# Reading a Basic, Methionine-Lined Groove: A Minibinder Against a CID Domain

The target is a CID domain-containing protein from Bilateria, shown here as a single stretch that may be only one domain of it. Such domains are best known for recognizing the tail of RNA polymerase II. The structures and outcomes below were all computed; none was measured in an experiment.

Target sequence: MDAVNAFNMELFSMIDMKPPISRAKMMSVTKAAIKAIKLYKHVVQIVEKFIKKCKPELKVPGLYVIDSIVRQSRHQFGVDKDVFGPRFLKNFTETFQNLYHCQGEDKTKIVRVLNLWQKNGVFDTNILQSLVDMANGNISPNIA

Starting design, an 80-residue minibinder: MNLNFDFDEDDEELDEVVDAMTWKDVVERADEMSGETLENILFGFYFKVALEGEDDEANADFSEEALQELLARAREIMAQ

Predicted starting complex, target first:
Amino acid sequence: MDAVNAFNMELFSMIDMKPPISRAKMMSVTKAAIKAIKLYKHVVQIVEKFIKKCKPELKVPGLYVIDSIVRQSRHQFGVDKDVFGPRFLKNFTETFQNLYHCQGEDKTKIVRVLNLWQKNGVFDTNILQSLVDMANGNISPNIA
Amino acid sequence: MNLNFDFDEDDEELDEVVDAMTWKDVVERADEMSGETLENILFGFYFKVALEGEDDEANADFSEEALQELLARAREIMAQ
Repeated sequence: MDAVNAFNMELFSMIDMKPPISRAKMMSVTKAAIKAIKLYKHVVQIVEKFIKKCKPELKVPGLYVIDSIVRQSRHQFGVDKDVFGPRFLKNFTETFQNLYHCQGEDKTKIVRVLNLWQKNGVFDTNILQSLVDMANGNISPNIA
Repeated sequence: MNLNFDFDEDDEELDEVVDAMTWKDVVERADEMSGETLENILFGFYFKVALEGEDDEANADFSEEALQELLARAREIMAQ
């Protein structure tokens, strides 16, 4: 519980910041998430809450937090042992609906992350394509 | 830029160092860094090149695989 509270405080310290969010802050948030791995379900829920509540200018930073946590977890524990990626995936439709409330120019940055995930095999290709299609506003929450 | 530096995760100097370096600089100077410094710089470089899309010719050899190899090296150094 203390590690989850520390993560919540570290992440939500960003809520009133102006982009760009420093790489040092992103590193601190990511390390706090990993320290809280025993309660990874709460960590994921906290990130999803941040993304839902944050201003449009912080949607891309919120996505970068997801990416950094998943990448660090895969690096530190191994692809087969990462608990964060599969847990984030459960709510990706809603999460990406919230992410696409970003500023219009930031949609290309969101699609860039999705393309990196596809290139690196982080998530299933069909799911990623559905999330890309969502950026164009021509798909409702029918994730294959 | 002084590549023999120690800074914590909260230090804004990380952003300045990463912005001043290329991937070529990181690869050539990895042996001069502590494992912690190298790991922090590699974290920052992922943001600079992979996420933010800097396409300088000096970063042309960047890849996720090359990054992971250097991350593994950084962890080996820190385990000593």

The site poses a mixed chemical problem. The target's helices present positive charge at Arg23, Lys31, Arg71, Lys109 and Arg112, but between these lie greasy or aromatic surfaces at Met26, Met27, Tyr64 and Leu116, with polar Asp67, Ser68 and His75 close by. A binder must therefore supply acids and hydrophobic groups in the right places.

In the starting model, helix 1 of the binder faced Arg23 with Asp15 and Asp19, while Leu14 covered Met27. Helix 3 ran through the center with Phe43, Tyr46, Phe47 and Leu51. Helix 4 reached Arg71 and His75. Each design below was compared with the best one so far, called the parent.

## 1. Asp15 to Glu, Phe43 to Tyr

Asp15, on helix 1, formed a salt bridge with the target's Arg23, and its side chain also hydrogen-bonded to that residue's backbone. Phe43, on helix 3, lay against Met26, Met27, Thr30 and Ser68. The first replacement kept the charge but lengthened the side chain; the second added a hydroxyl to the ring.

The pair was predicted to weaken binding, and the parent was kept. The model gave no reliable placement for either new residue. The tyrosine hydroxyl may have suited the methionine-rich surface poorly, but the two effects cannot be separated.

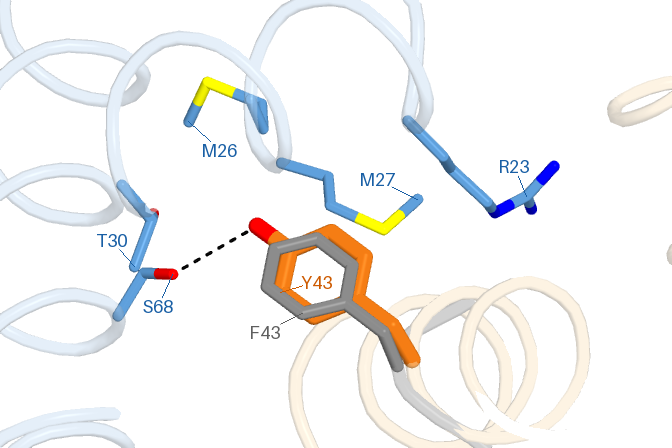
Phe43 to Tyr, with the old side chain in gray, the new one in orange and the target's Arg23, Met26, Met27, Thr30 and Ser68 in blue. Throughout, dashed lines are the polar contacts of just the one model drawn; only those that persist from model to model count as bonds in the text.

## 2. Glu12 to Ser, Phe47 to Pro, Arg75 to Met

Phe47, on helix 3, packed against the target's Arg23, Met26 and Tyr64. Arg75, on helix 4, lay against His75, while Glu12 on helix 1 had no lasting contact.

Together the replacements were predicted to weaken binding, so the parent stood. The new contacts could not be read with confidence. Proline fits poorly inside a helix, which makes it a plausible culprit, though not an isolated one.

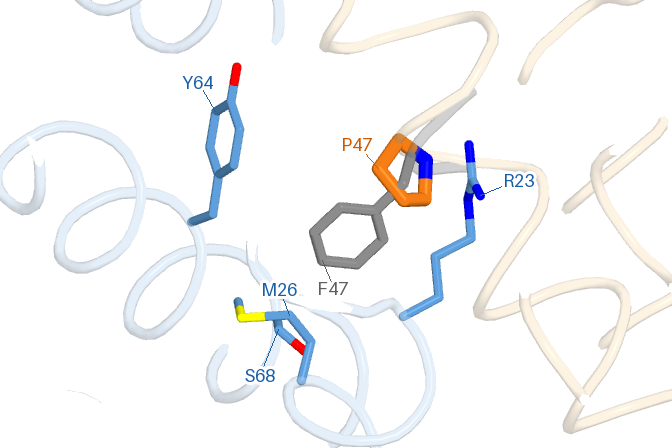
Phe47 to Pro, with the target's Arg23, Met26, Tyr64 and Ser68.

## 3. Asp10 to Glu, Tyr46 to His, Arg75 to Lys

Tyr46, on helix 3, hydrogen-bonded to the target's Asp67 and packed on Asp67 and Arg71. Arg75 covered His75, and Asp10, in the loop before helix 1, only grazed Ala24 and Ser28.

This design was predicted to weaken binding severely, and it was set aside. Its modelled interface was too uncertain to interpret. Histidine is smaller than tyrosine and may have filled the space beside Arg71 less well; the other two replacements preserved charge but cannot be cleared.

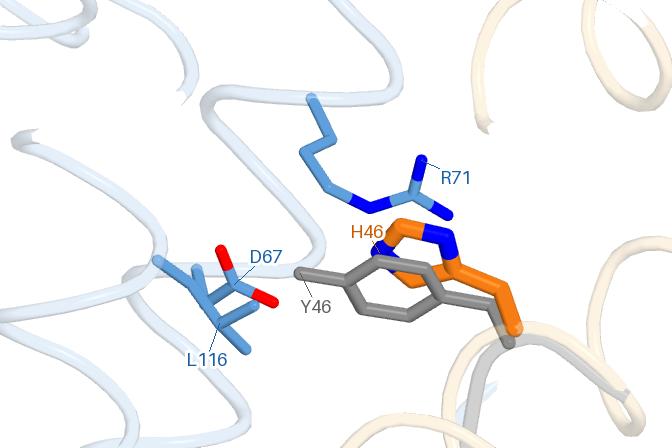
Tyr46 to His, laid onto the earlier design's pose, with the target's Asp67, Arg71 and Leu116.

## 4. Glu9 to Lys, Leu14 to Asn, Phe43 to His

Glu9, in the loop before helix 1, made a salt bridge with the target's Lys31. Leu14 packed on Arg23, Ala24 and Met27, and Phe43 on Met26, Met27, Thr30 and Ser68.

The trio was predicted to weaken binding, leaving the parent in place. No dependable new contacts emerged. One replacement set lysine against lysine and the other two put polar groups over methionines, so the likely cost was mismatched chemistry, shared in unknown proportions.

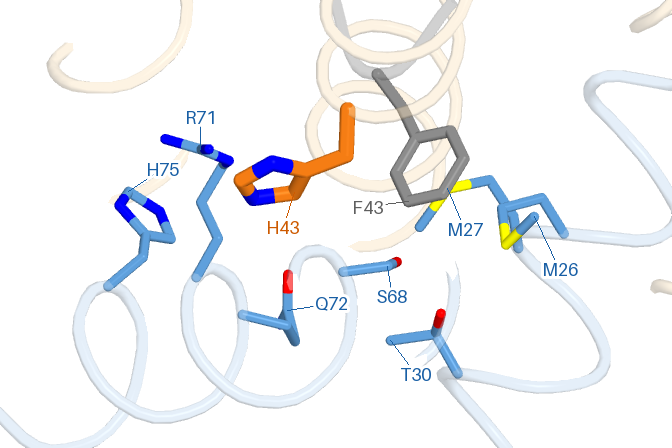
Phe43 to His, with the target's Met26, Met27, Thr30, Ser68, Arg71, Gln72 and His75.

## 5. Leu51 to Glu

Leu51, on helix 3, packed against the target's Tyr64, and its backbone hydrogen-bonded to Arg112. The replacement exchanged a greasy side chain for an acid in a neighborhood that also holds Lys109.

Alone, it was predicted to weaken binding by a large margin, and the parent was retained. The pose was not trustworthy enough to show what Glu51 touched. The probable loss was hydrophobic cover over Tyr64.

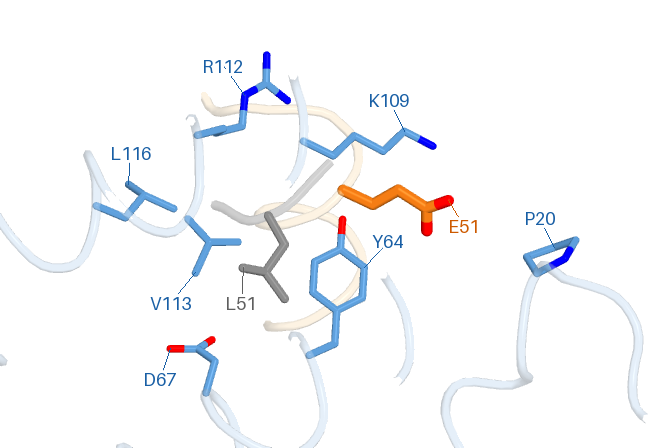
Leu51 to Glu, with the target's Pro20, Tyr64, Asp67, Lys109, Arg112, Val113 and Leu116.

## 6. Asp15 to Leu, Leu51 to Phe

Asp15 held the target's Arg23 through charge and a hydrogen bond to its backbone, and also touched Ser22. Leu51 packed on Tyr64. Here the acid became greasy, and the leucine became a larger aromatic residue.

The combination was predicted to weaken binding greatly, and the parent did not change. Neither new side chain could be placed with confidence. Leucine cannot pair with Arg23's charge, a likely part of the cost, but the share due to Phe51 is unknown.

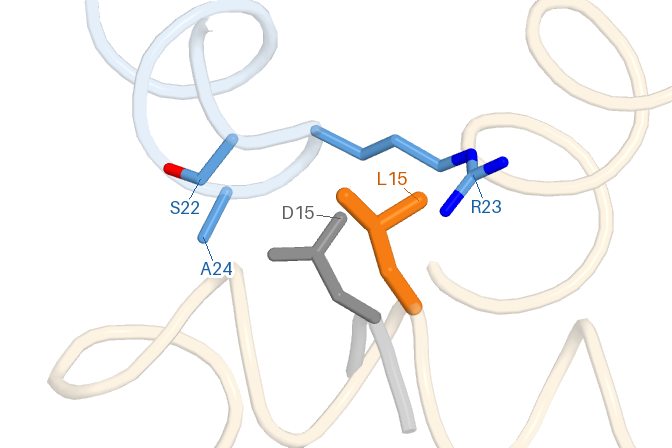
Asp15 to Leu, laid onto the earlier design's pose, with the target's Ser22, Arg23 and Ala24.

## 7. Gly44 to Trp, Leu71 to Ser

Gly44, on helix 3, used its backbone to hydrogen-bond to the target's Arg23. Leu71, on helix 4, packed on His75. One replacement introduced the bulkiest natural side chain where there had been none; the other shortened a greasy contact and made it polar.

The result was predicted to weaken binding, and the parent remained. The model could not settle the new contacts. Tryptophan's bulk may have disturbed the close approach at Gly44, although Ser71 may have contributed too.

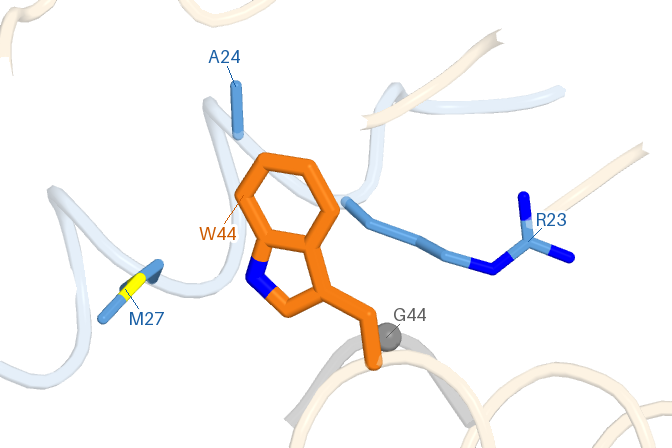
Gly44 to Trp, with the target's Arg23, Ala24 and Met27.

## 8. Glu9 to Tyr, Val18 to Asp, Gln68 to Ser

Glu9 paired with the target's Lys31, and Val18, on helix 1, packed on Arg23. Gln68, on helix 4, made only slight contact with Arg71 and His75.

As a set, these were predicted to weaken binding strongly, so none was carried forward. Their contacts remained unresolved. Losing the negative charge opposite Lys31 is one plausible cost. The new aspartate near Arg23 did not rescue the design, and the contacts do not say why.

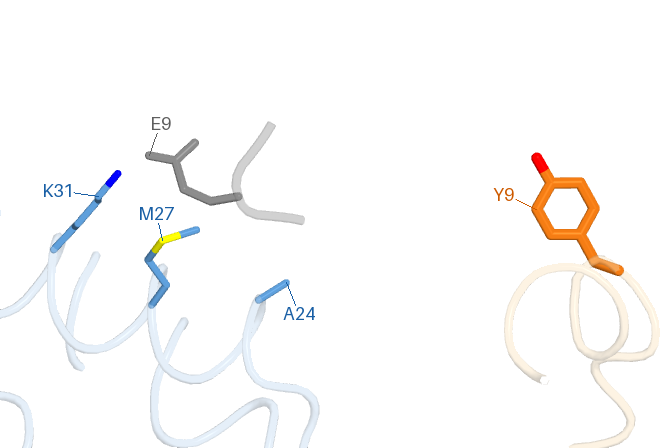
Glu9 to Tyr, laid onto the earlier design's pose, with the target's Ala24, Met27 and Lys31.

## 9. Asp11 to Glu, Met78 to Lys

Asp11, on helix 1, came only marginally near the target's Ala24. Met78, near the end of helix 4, had no steady contact. The first replacement kept its charge, and the second put a charged side chain in place of a greasy one.

The pair was predicted to strengthen binding, and both replacements passed into the new parent. Glu11 still only skirted Ala24, and Lys78 touched nothing steadily. Elsewhere, the binder's Arg75 gained a hydrogen bond to the target's His75. That contact alone does not explain the gain or divide credit between the two.

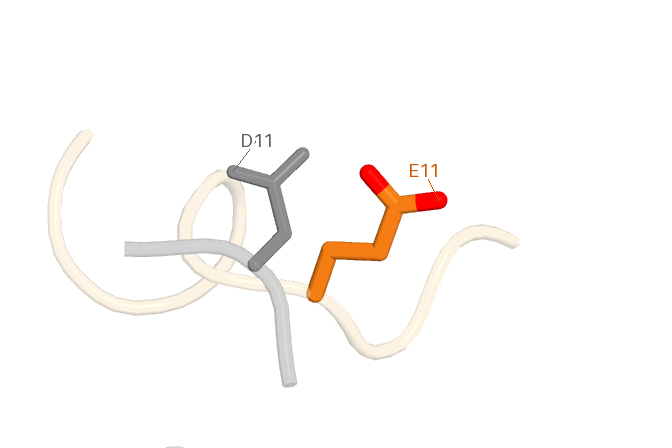
Asp11 to Glu, where no target residue is close enough to be drawn.

## 10. Ala50 to Leu

Ala50, on helix 3, hydrogen-bonded to the target's Arg112 through its backbone. Leucine offered more greasy surface at the same point.

It was predicted to weaken binding, and the parent was kept. Leu50 retained the backbone bond and packed on Leu116, while Glu64 gained a hydrogen bond to Asn120. Against this, Asn40 lost its hydrogen bond to Lys31, Phe43 its packing on Ser68, and Glu52 its salt bridge with Arg23. The larger side chain probably shifted its neighbors at a net cost.

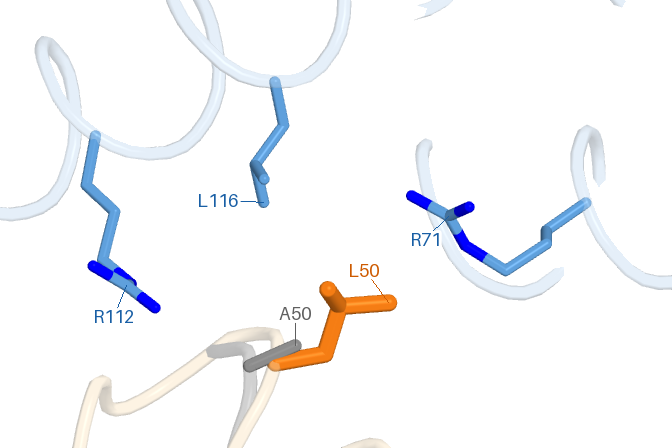
Ala50 to Leu, with the target's Arg71, Arg112 and Leu116.

## 11. Phe47 to Leu, Ala50 to Leu

In this parent, Phe47 packed on the target's Arg23, Met26, Tyr64 and Ser68, and Ala50 made its backbone bond to Arg112. Leucine now took both positions.

The double replacement was predicted to weaken binding by a wide margin, and the parent held. Leu47 touched Arg23, Met26 and Met27, but no longer Tyr64 or Ser68. Leu50 kept its backbone bond and packed on Tyr64. Lys48 gained packing on Arg23, while Val18 lost its own there, Phe43 lost Met26, and Asn40 lost its bond to Lys31. Added bulk at position 50 again seems a likely burden, but the role of Leu47 is unclear.

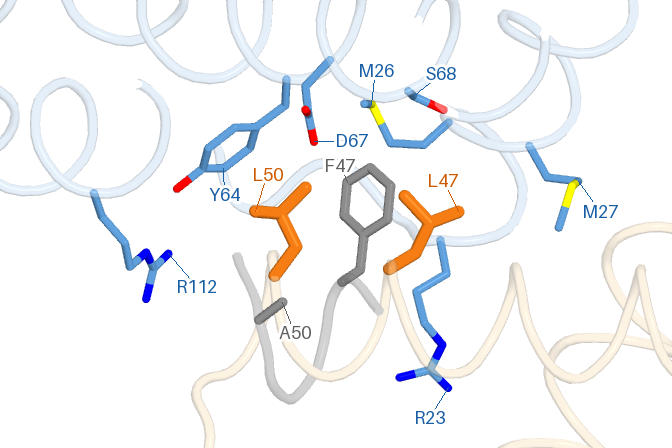
Phe47 to Leu and Ala50 to Leu, with the target's Arg23, Met26, Met27, Tyr64, Asp67, Ser68 and Arg112.

## 12. Glu12 to Lys, Leu14 to Tyr, Asp19 to Pro

All three positions lie on helix 1. Leu14 packed on the target's Met27, Asp19 formed a salt bridge with Arg23, and Glu12 had no steady partner.

The trio was predicted to weaken binding heavily, and the parent was unchanged. No reliable new interface could be described. Replacing Asp19 with proline removed a charge facing Arg23 and put a poor helix former within the helix, a likely but unisolated cause.

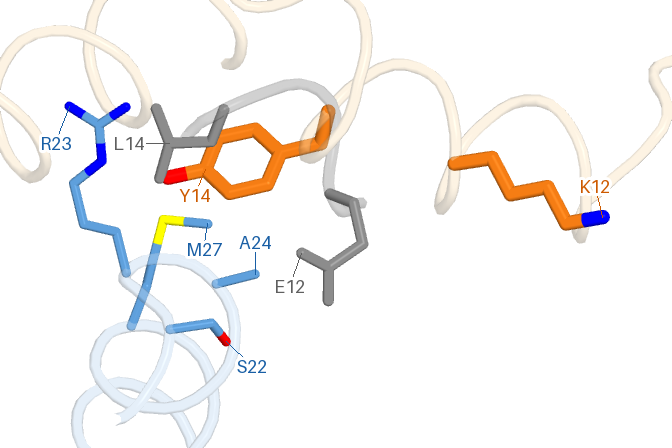
Leu14 to Tyr and Glu12 to Lys, with the target's Ser22, Arg23, Ala24 and Met27.

## 13. Asp19 to Glu, Glu39 to Lys, Glu64 to Ile

Asp19 paired with the target's Arg23. Glu39, on helix 3, hydrogen-bonded to His75. Glu64, on helix 4, formed a salt bridge with Arg71 and packed on Asn120.

These replacements were jointly predicted to weaken binding by a large amount, and the parent stayed. The model left their contacts undefined. Isoleucine cannot answer Arg71's charge, which probably hurt, but the other two may have mattered as well.

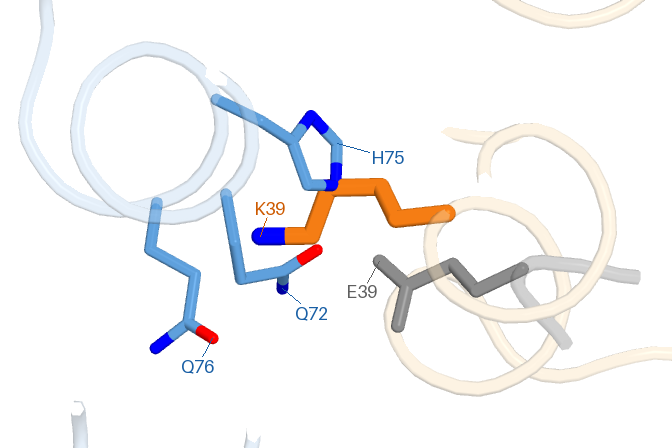
Glu39 to Lys, laid onto the earlier design's pose, with the target's Gln72, His75 and Gln76.

## 14. Tyr46 to Pro

Tyr46 hydrogen-bonded to the target's Asp67 and packed on Asp67 and Arg71. This single replacement removed both its hydroxyl and its aromatic ring.

It was predicted to weaken binding drastically, and the parent survived. The new pose was too doubtful to analyze. Proline offers neither the hydroxyl nor the ring and tends to disrupt a helix; either could account for the loss.

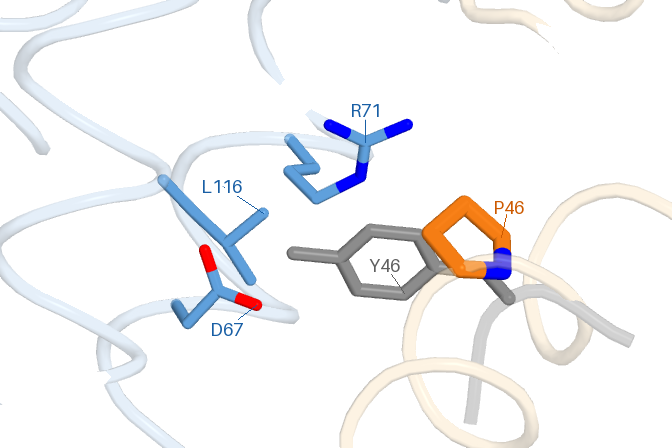
Tyr46 to Pro, laid onto the earlier design's pose, with the target's Asp67, Arg71 and Leu116.

## 15. Glu13 to Ala, Asn40 to Ala, Phe47 to Leu

Glu13, on helix 1, had no steady contact. Asn40, on helix 3, packed on the target's Met27 and hydrogen-bonded to Lys31. Phe47 packed on Arg23, Met26, Tyr64 and Ser68.

The three together were predicted to strengthen binding, and all were carried into the new parent. Ala40 kept Met27 but gave up Lys31, and Leu47 kept only Arg23 and Met26. Glu52 exchanged its salt bridge with Arg23 for one with Lys109, and also packed on and hydrogen-bonded to Tyr64. These new Glu52 contacts may have outweighed the losses, but no single replacement can claim the gain.

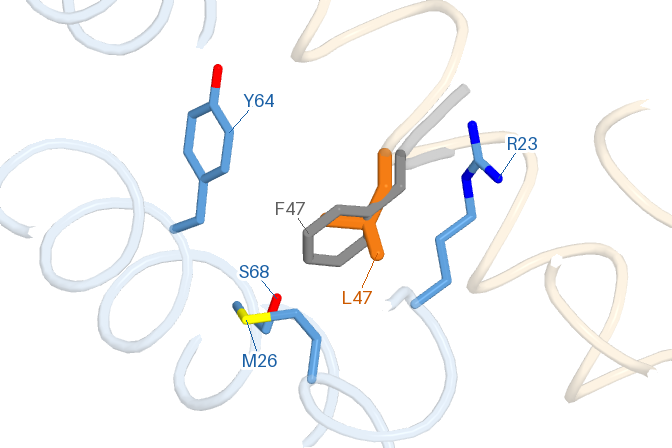
Phe47 to Leu, with the target's Arg23, Met26, Tyr64 and Ser68.

## 16. Leu47 to His

The parent's Leu47 packed on the target's Arg23 and Met26, with polar Ser68 nearby. Histidine brought a ring that is both flat and polar.

On its own, this replacement was predicted to strengthen binding, and His47 joined the parent. It kept the packing on Arg23 and Met26 and added a hydrogen bond to Ser68. That extra polar contact is the likeliest source of the improvement.

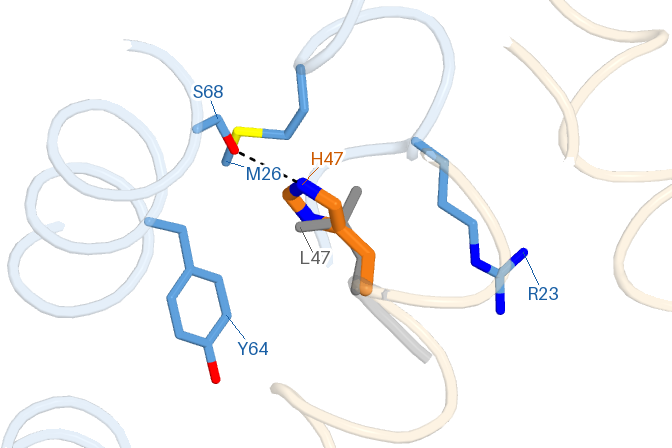
Leu47 to His, with the target's Arg23, Met26, Tyr64 and Ser68.

## 17. Tyr46 to Pro, Glu54 to Pro

Tyr46 still bonded to the target's Asp67 and packed on Asp67 and Arg71. Glu54, in the loop after helix 3, had no steady contact.

The pair was predicted to weaken binding profoundly, and the parent was retained. Its contacts could not be assigned reliably. Losing Tyr46 probably dominated, since that replacement alone had a large predicted cost in design 14, but any effect of Pro54 remains hidden.

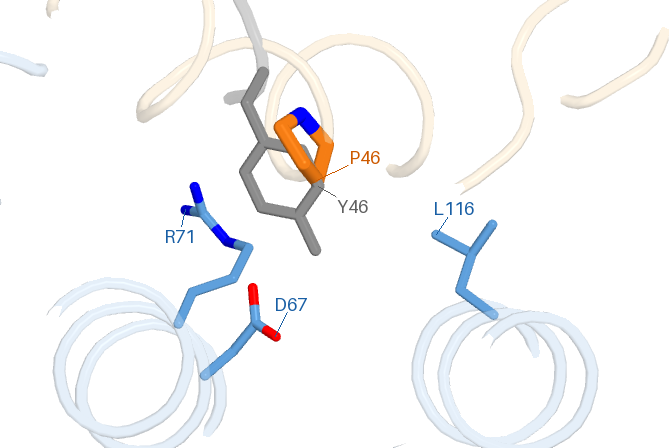
Tyr46 to Pro, with the target's Asp67, Arg71 and Leu116.

## 18. Leu51 to Glu

The replacement from design 5 was now tried in the newer parent, where Leu51 packed on the target's Tyr64 and its backbone hydrogen-bonded to Tyr64 and Arg112.

It was once more predicted to weaken binding greatly, and the parent was kept. This time the contacts were visible. Glu51 packed on Tyr64 and Lys109, hydrogen-bonded to Tyr64 and formed a salt bridge with Lys109. Gly44 gained a backbone bond to Arg23, and His47 reached Tyr64 and Asp67. However, position 51 lost its backbone bond to Arg112, Asp8 its salt bridge with Lys31, Leu14 its packing on Ala24, and Asp15 its bond to Ala24's backbone. The new charge pair apparently did not repay these losses.

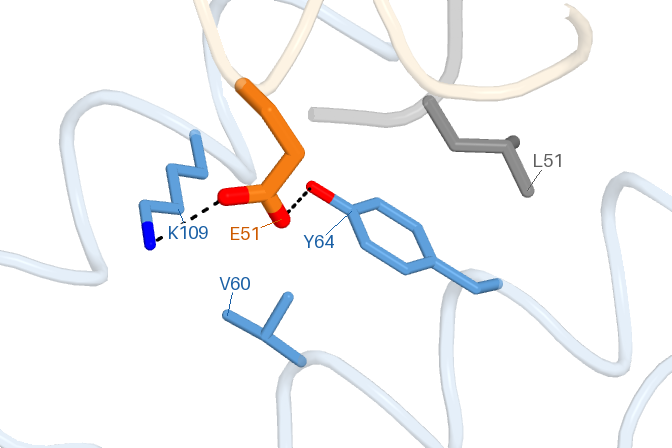
Leu51 to Glu, with the old binder laid onto the new pose and the target's Val60, Tyr64 and Lys109.

## The best design

The best design overall was number 16, predicted to bind far more strongly than the starting design. It carried Asp11 to Glu, Glu13 to Ala, Asn40 to Ala, Phe47 to His and Met78 to Lys.

Best design: MNLNFDFDEDEEALDEVVDAMTWKDVVERADEMSGETLEAILFGFYHKVALEGEDDEANADFSEEALQELLARAREIKAQ

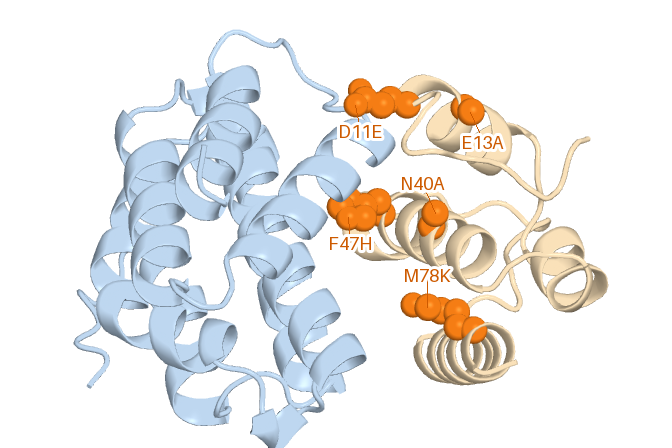
The whole complex, with the target in pale blue, the binder in pale orange and the side chains that differ from the start as orange spheres.

## What this target wants from a binder

The predictions favor a binder that meets the target's basic residues with acids and its methionines with greasy side chains. On helix 1, Asp15 and Asp19 face Arg23, and every replacement tried at either position, even glutamate, appeared in a weakened design. Each had partners, so the preference for aspartate is suggestive only. An acid near Lys31, supplied by Asp8 in the best model, also seems useful. Leu14 and Phe43 cover Met27; polar or hydroxylated substitutes there fared badly, though always in company.

Helix 3 gives the firmest lessons. Position 46 favors tyrosine, which serves Asp67 and Arg71, and proline there is best avoided. Position 51 favors leucine over glutamate, as two separate tests agreed, even though Lys109 lies within reach of an acid. Position 50 favors small alanine over leucine. At position 47, histidine was preferred to leucine because it probably adds a polar contact with Ser68 without giving up Arg23 and Met26. Gly44 is probably best left small, although its only test was shared with another replacement.

Around the edge, Glu52 can serve Tyr64 and Lys109, Glu64 can serve Arg71, and Glu39 and Arg75 can bond to His75 while Leu71 packs on it. The gains that came with changes at positions 11, 13, 40 and 78 arrived in groups, so they are better treated as combinations worth keeping than as rules.